Nanobody variants against a Rhizobium XRE family transcriptional regulator

The target is an XRE family transcriptional regulator from Rhizobium, possibly a single domain of it: MERLEYDNIFDAMAESPAEAADLQFRADLVLTLRKLLEERKLRQAEMAEALGVSQPRISELMRGKIELFSADKLIGLLARLNVRLRPSVDADGRVVCEVVQAA

The starting nanobody, numbered sequentially along its chain, is: QVQLQESGGGSVQAGGSLKLSCAASGRDLHLLTVGWFRQAPGQDREFVATIKVGGGTNYADSVKGRFTISRDNAKNTGYLQMNSLKPEDTAVYYCAALRSGIRIPGTPSDYWGQGTQVTVSS

A model of the two together, with the target as the first chain:
């Protein structure tokens, strides 16, 4: 029952257009970065230092301006936090990424 | 965390219209897929509609042409416009906000509202 509810949500999203898939992935990366930064309880100046970017760039990131960031850039910012993404395939055959910390 | 609150439910005669709203806490709804689901008494929860970050929409066959999903990212709110309502549309309607591609350990990948009742009488 609960598992079917969750699987139904994924089924509703299974056939995203290619252009929407890129925007979706960038949105996921931004949300991940923001969550990790917020867990560290950093102020924006400290976030800028940790990520090696200007404070205006942090403001854009925290407002979710995904059009201003490429996926490559966002993955690089995660790496500065010692965070990597591990691609995997779930039970339904979908490719997903898991957040892992670097050793 | 995202908290979702549905509103706009109520009772309406068959053929009528209702517009449901899904207000999200915070400012993150534009980064998530918004979905509407419904559950009638004695039935499993069923998919109604989704709108993705890139704007693409999907609808259940039973509602195509009658329902329109939308969102206003500035107001951090999703909507479901329901026209030509039928008694079989009677259900509790749930809003959902979904992450799809990246899993963060210990963090939910989906968020749900409490539901709003829609009743369509003949």
């Amino acid at each position: 029952m609960e598992r079917l509810e969750y699987d139904n949500i994924f089924d509703a999203m299974a056939e995203s257009p290619a252009e929407a898939a890129d925007l979706q992935f960038r949105a996921d990366l931004v949300l991940t970065l923001r969550k990790l930064l917020e867990e560290r309880k950093l102020r924006q100046a400290e976030m800028a230092e940790a990520l090696g970017v200007s404070q205006p760039r942090i403001s854009e990131l925290m407002r979710g301006k995904i059009e201003l960031f490429s996926a490559d850039k966002l993955i690089g910012l995660l790496a500065r936090l010692n965070v990597r993404l591990r691609p995997s395939v779930d039970a339904d055959g979908r490719v997903v990424c898991e957040v892992v910390q670097a050793a | 965390q995202v908290q979702l609150q549905e509103s706009g439910g109520g009772s309406v005669q068959a053929g009528g219209s209702l517009k449901l709203s899904c207000a999200a806490s915070g400012r993150d709804l534009h980064l998530l897929t918004v979905g509407w689901f419904r559950q009638a008494p004695g039935q499993d929860r069923e998919f109604v509609a989704t709108i993705k970050v890139g704007g693409g929409t999907n609808y259940a066959d039973s509602v195509k042409g009658r329902f329109t999903i939308s969102r206003d990212n500035a107001k951090n709110t999703g909507y479901l416009q329901m026209n030509s309502l039928k008694p079989e549309d009677t259900a509790v309607y749930y809003c959902a906000a979904l992450r799809s591609g990246i899993r963060i350990p210990g963090t939910p990948s989906d968020y749900w509202g409490q539901g709003t009742q829609v009743t369509v009488s003949s």

All structures and binding effects described here come from computation, and none is an experimental result.

The first candidate, K52D/S100M, is predicted to bind worse than the starting design. In the original, binder K52 in CDR2 hydrogen-bonds to target S16, and both it and S100 in CDR3 rest against target M13. The variant has no reliable pose, so the loss cannot be traced to either the charge reversal or the larger methionine.

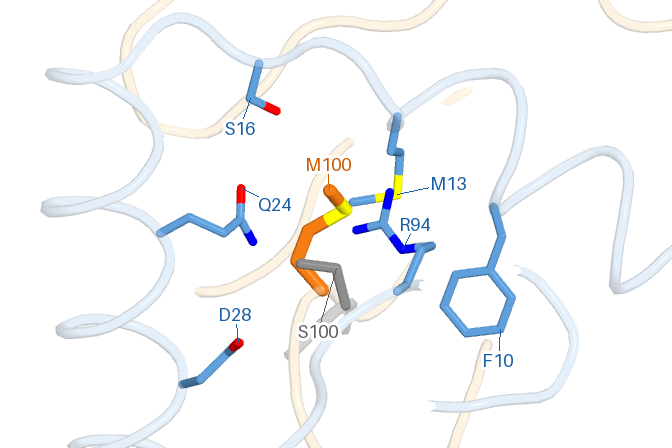
S100M is overlaid on the earlier pose near target M13, Q24 and D28, with the old side chain gray, the new one orange and target residues blue. Here and below, any dashes link polar atoms that lie close in one sampled model; the text follows the consensus of the predictions, so the two can differ.

I102V leaves predicted binding about the same. The CDR3 isoleucine lies against target F25, D28, L29 and L85, a mostly hydrophobic pocket. The shorter valine gives up L29 and L85 but adds a backbone hydrogen bond to target D28, which may compensate. The starting design remains the running best.

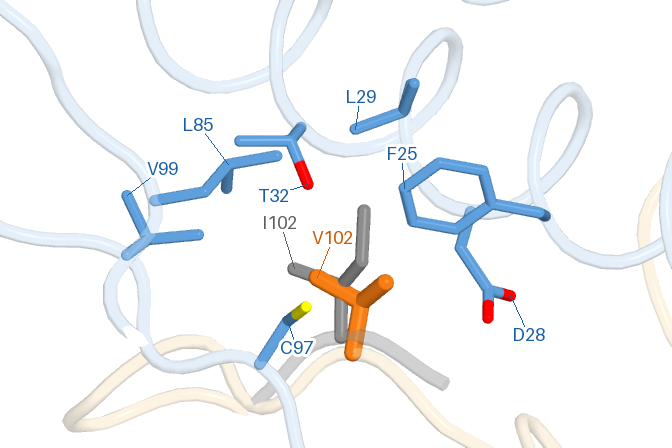
I102V is shown among target F25, D28, L29 and L85.

G101L is favored by the calculation. The CDR3 glycine already hydrogen-bonds through its backbone to target D28 and C97. Leucine keeps those bonds and adds a side chain against target F25. Covering that aromatic ring plausibly outweighs some lost contact around target A12 and M13. This becomes the running best.

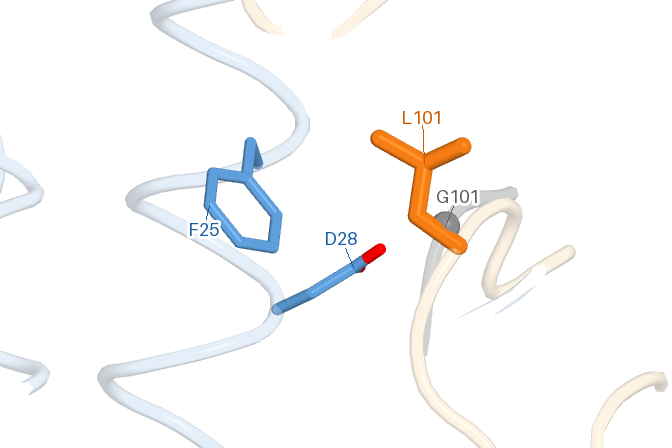
G101L is shown beside target F25 and D28.

L98I/I102K brings a large predicted loss and is dropped. Binder L98 in CDR3 had touched target I9, while I102 filled the hydrophobic pocket. Burying a charged lysine there is the likelier problem, but the swaps come together and no dependable pose is available to check.

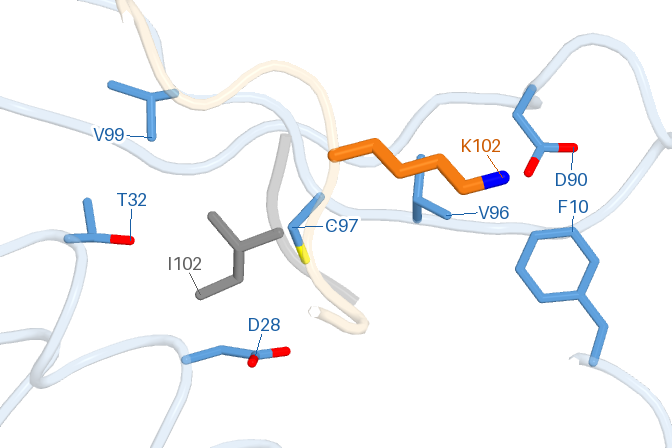
I102K is overlaid on the earlier pose near target D28, T32, C97 and V99.

S100R/D110E, both in CDR3, is predicted to stabilize the complex. Where serine touched target M13, arginine reaches A14, E15 and Q24, forming a salt bridge with E15 and a backbone hydrogen bond to target D28. Glutamate at 110 loses the aspartate's hydrogen bond to target Y6 and only grazes Y6 and F10. The arginine looks like the source of the gain, though it is not tested alone. Both swaps join the running best.

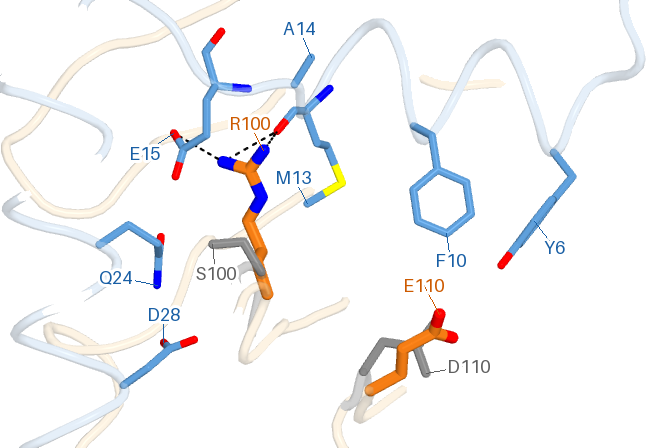
S100R/D110E is shown with target Y6, F10, E15, Q24 and D28.

The calculation strongly disfavors G54Y/R103L. In CDR2, tyrosine meets target A20 and L23 where glycine hardly reached L23, but neighboring binder V53 loses its own contact with L23. In CDR3, leucine keeps the arginine's contacts with target V96 and E98 and its backbone bonds to C97 and V99, while removing a positive charge beside an acidic residue. Either swap could be responsible, and neither is kept.

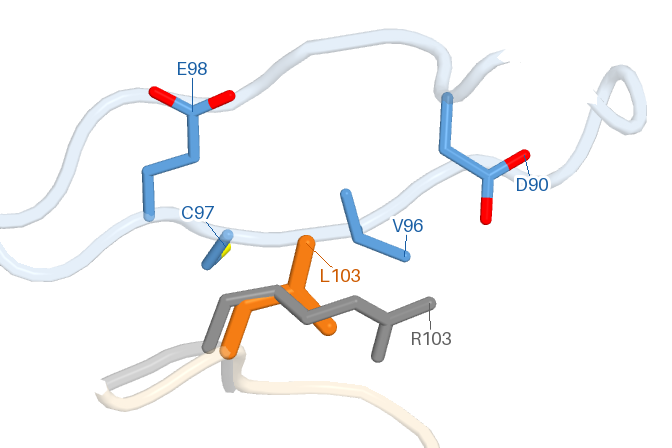
R103L is shown beside target D90, V96, C97 and E98.

G54L alone is also predicted to bind far worse. Leucine reaches target L23, but binder V53 loses L23 and Q24, and binder H30 loses its hydrogen bond to the backbone of target G64. The loop may need glycine's small size or backbone freedom to seat the surrounding residues. Glycine stays.

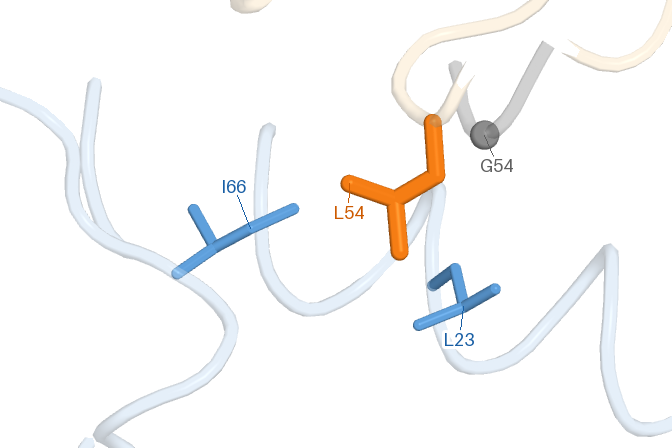
G54L is shown near target L23 and I66.

R27W/L31R, in CDR1, is predicted to destabilize the complex greatly and is set aside. Binder R27 had hydrogen-bonded to the backbone of target M62, despite sitting near the like charge of target R34. Binder L31 had nestled against target A27, L31 and G64. An arginine probably suits that nonpolar patch poorly, but the pose is too uncertain to say what either new residue does.

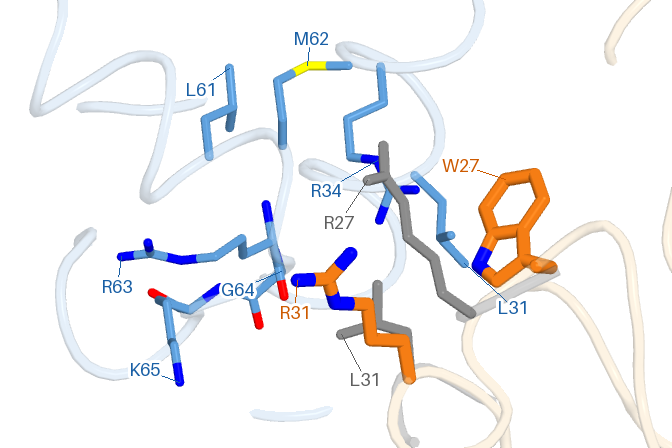
R27W/L31R is overlaid on the earlier pose near target L31, R34, M62 and G64.

I104Q makes no appreciable predicted difference. Like the CDR3 isoleucine, glutamine lies against target T32 and K35, and it adds contact with target V99 and a hydrogen bond to the T32 backbone. The site seems to tolerate a polar side chain without rewarding it, and the running best keeps isoleucine.

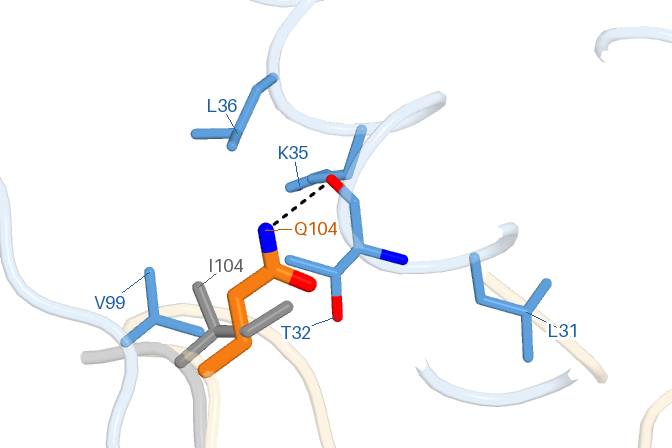
I104Q is shown with target T32, K35 and V99.

L32F gives a predicted gain and is carried forward. Both leucine and phenylalanine at this CDR1 position touch target L31, and the larger ring may cover it better. Elsewhere, binder R103 gains a salt bridge with target E98, while binder R100 loses contacts with target Q24 and D28 and approaches the like charge of R94. These mixed changes do not clearly explain the result.

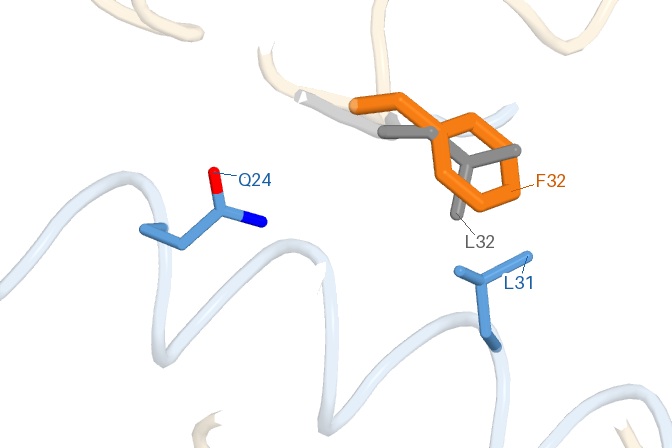
L32F is shown beside target Q24 and L31.

For K52R/R99L, the predicted loss is large. Arginine at 52 touches target S16 but lacks the lysine's hydrogen bond to the backbone of target A14. Leucine at 99 in CDR3 keeps contact with target D28 and adds L31, but removes a positive charge beside that aspartate. Binder R103 also switches its salt bridge from target E98 to D90. Lost polar interactions may be the cost, and both swaps are discarded.

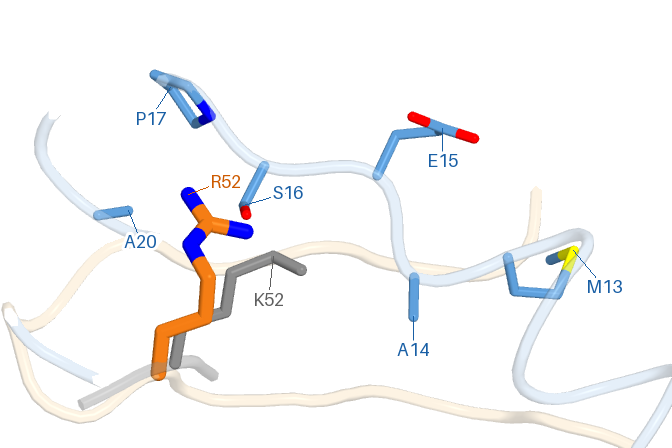
K52R is shown near target A14, E15 and S16.

G54S/I102L is predicted to bind much worse than the running best. Serine touches target A20, while leucine shifts its pocket contacts from target L85 to C97 and V99, and binder L31 loses target G64. Because G54L fares badly alone, losing the glycine may be enough to account for this, so the pair says little about leucine at 102. Neither is retained.

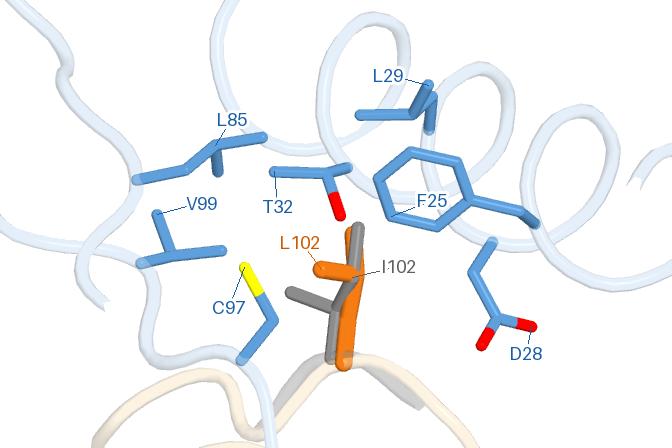
I102L is shown among target F25, L29, L85, C97 and V99.

I102V, now on the updated running best, is disfavored by the calculation. Valine keeps target F25, D28 and L29 but again falls short of L85. This time isoleucine already makes the backbone hydrogen bond to target D28, so valine may have less to offer in return. Isoleucine stays, and the case shows that a neutral swap can become costly in a different background.

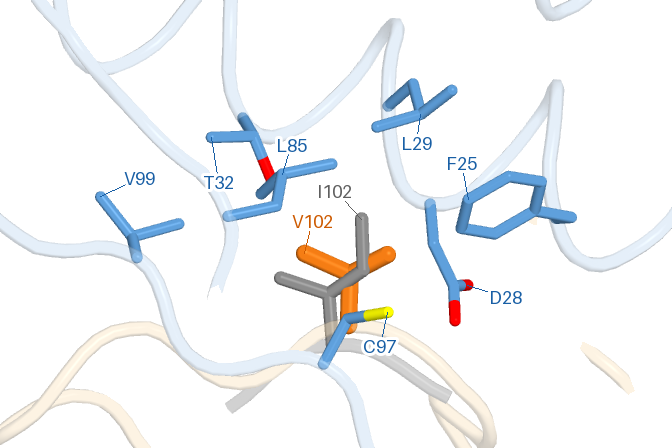
I102V is shown in the updated design with target F25, D28, L29 and L85.

R103W is strongly disfavored by the calculation and is not adopted. Tryptophan hydrogen-bonds through its backbone to target C97 and V99 and still touches E98, but the arginine's salt bridge with E98 is gone. This single swap suggests that the side chain matters as well as the backbone, probably because a flexible positive residue suits the acidic E98 and D90.

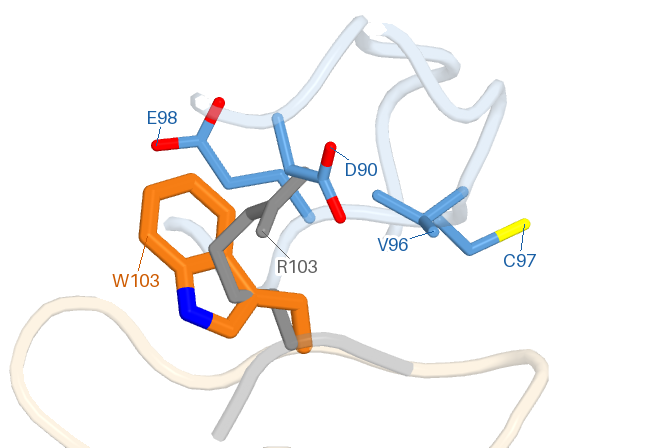
R103W is shown beside target D90, V96, C97 and E98.

R100V/G106D, in CDR3, comes out about level in predicted binding, with a shifted pose. Valine gives up the arginine's salt bridge with target E15 and its hydrogen bond to the V95 backbone. However, it avoids the like charge of target R94, touches Q24 and restores the backbone bond to target D28. Aspartate at 106 loses the glycine's backbone bond to target K35 and finds no lasting partner. The effects may cancel, and the running best is unchanged.

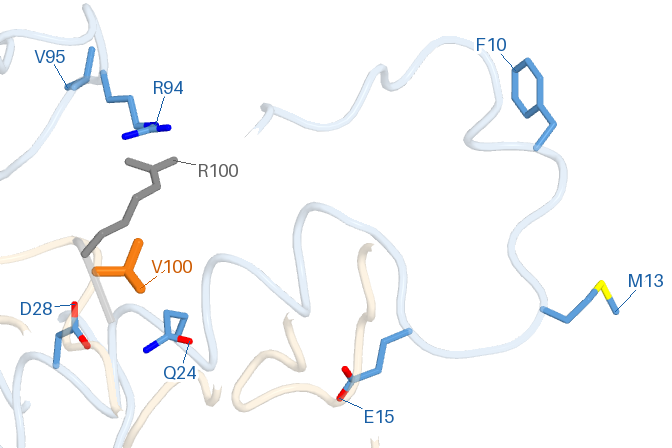
R100V is shown with target E15, Q24, D28, R94 and V95.

L101Y/T107V, also in CDR3, is predicted to bind better. Tyrosine preserves the leucine's backbone bonds and its contacts with target Q24 and F25, and extends to A21. Valine replaces the threonine's hydrogen bond to target K35 with nonpolar contact. Binder T33 and R100 gain backbone hydrogen bonds to target Q24 and D28, respectively. Broader coverage of the helix is a plausible explanation, though neither swap is isolated. The pair enters the running best.

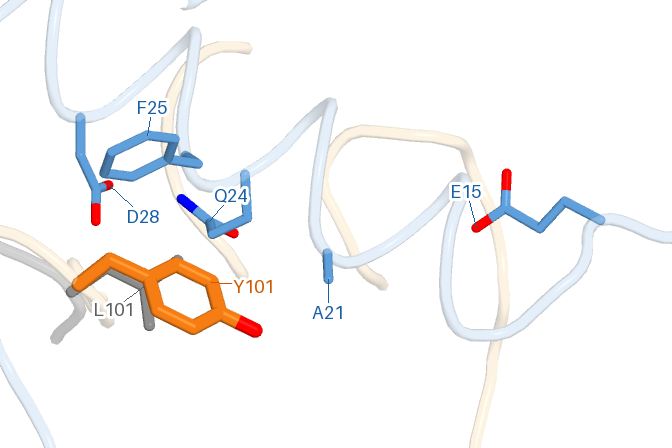
L101Y is shown with target A21, Q24, F25 and D28.

G54V/Y101F is predicted to destabilize the complex and is not kept. Phenylalanine makes the same contacts as tyrosine. Valine touches target L23, but binder V53 loses that contact, binder T33 loses its backbone bond to target Q24, and binder I102 loses target L29. The pattern resembles G54L and points toward the valine, although a role for the tyrosine hydroxyl cannot be excluded.

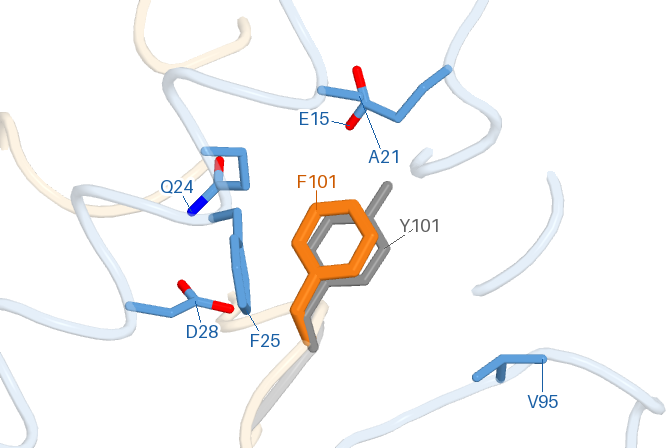
Y101F is shown near target A21, Q24, F25 and D28, with the earlier binder overlaid on the new pose.

I102F/R103M produces a large predicted loss. Phenylalanine stays in the pocket and reaches target C97, but loses T32 and the backbone bond to target D28. Methionine reproduces the arginine's contacts without its charge. No salt bridge is present in the preceding pose, so any electrostatic cost would be of longer range. Crowding at 102 may also contribute, and both swaps are dropped.

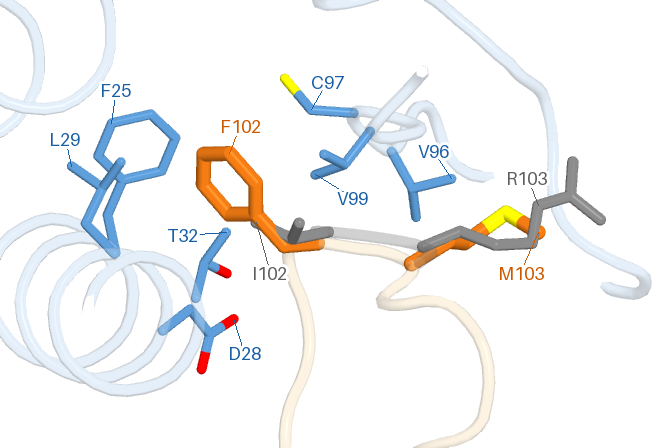
I102F/R103M is shown with target F25, D28, L29, T32, V96, C97 and V99.

The best design overall carries L32F/S100R/G101Y/T107V/D110E. It is predicted to bind far better than the start, with a confidently modelled interface, and its sequence is: QVQLQESGGGSVQAGGSLKLSCAASGRDLHLFTVGWFRQAPGQDREFVATIKVGGGTNYADSVKGRFTISRDNAKNTGYLQMNSLKPEDTAVYYCAALRRYIRIPGVPSEYWGQGTQVTVSS

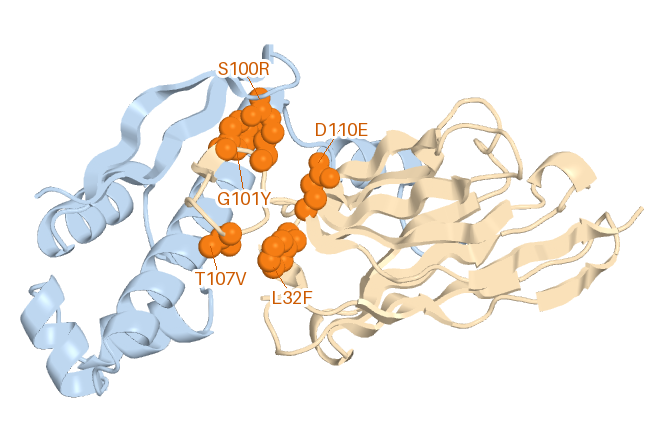
The final complex is shown with the target pale blue, the binder pale orange and the side chains that differ from the start as orange spheres.

The predictions favor a binder whose CDR3 pairs backbone to backbone with target C97 and V99 while covering the helix around target F25 and D28. Position 101 does well with a large hydrophobic or aromatic side chain against target F25. Position 102 is best served by isoleucine reaching target L29 and L85, and position 103 by arginine near target E98 and D90. Arginine at 100 and valine at 107 belong to favored pairs, but the evidence for each alone is weaker, and position 104 accepts isoleucine or glutamine.

Outside CDR3, the calculation favors phenylalanine at 32 against target L31. The best design also retains the salt bridge from binder D28 to target R34, the hydrogen bonds from binder T33 to target Q24, and nonpolar L31 and V53 against the helix. The predictions argue most consistently against replacing binder G54 or R103, even when the new side chain adds or preserves contacts. Shortening I102 is neutral at best, and charged residues at binder positions 31 and 102 appear only in strongly disfavored pairs.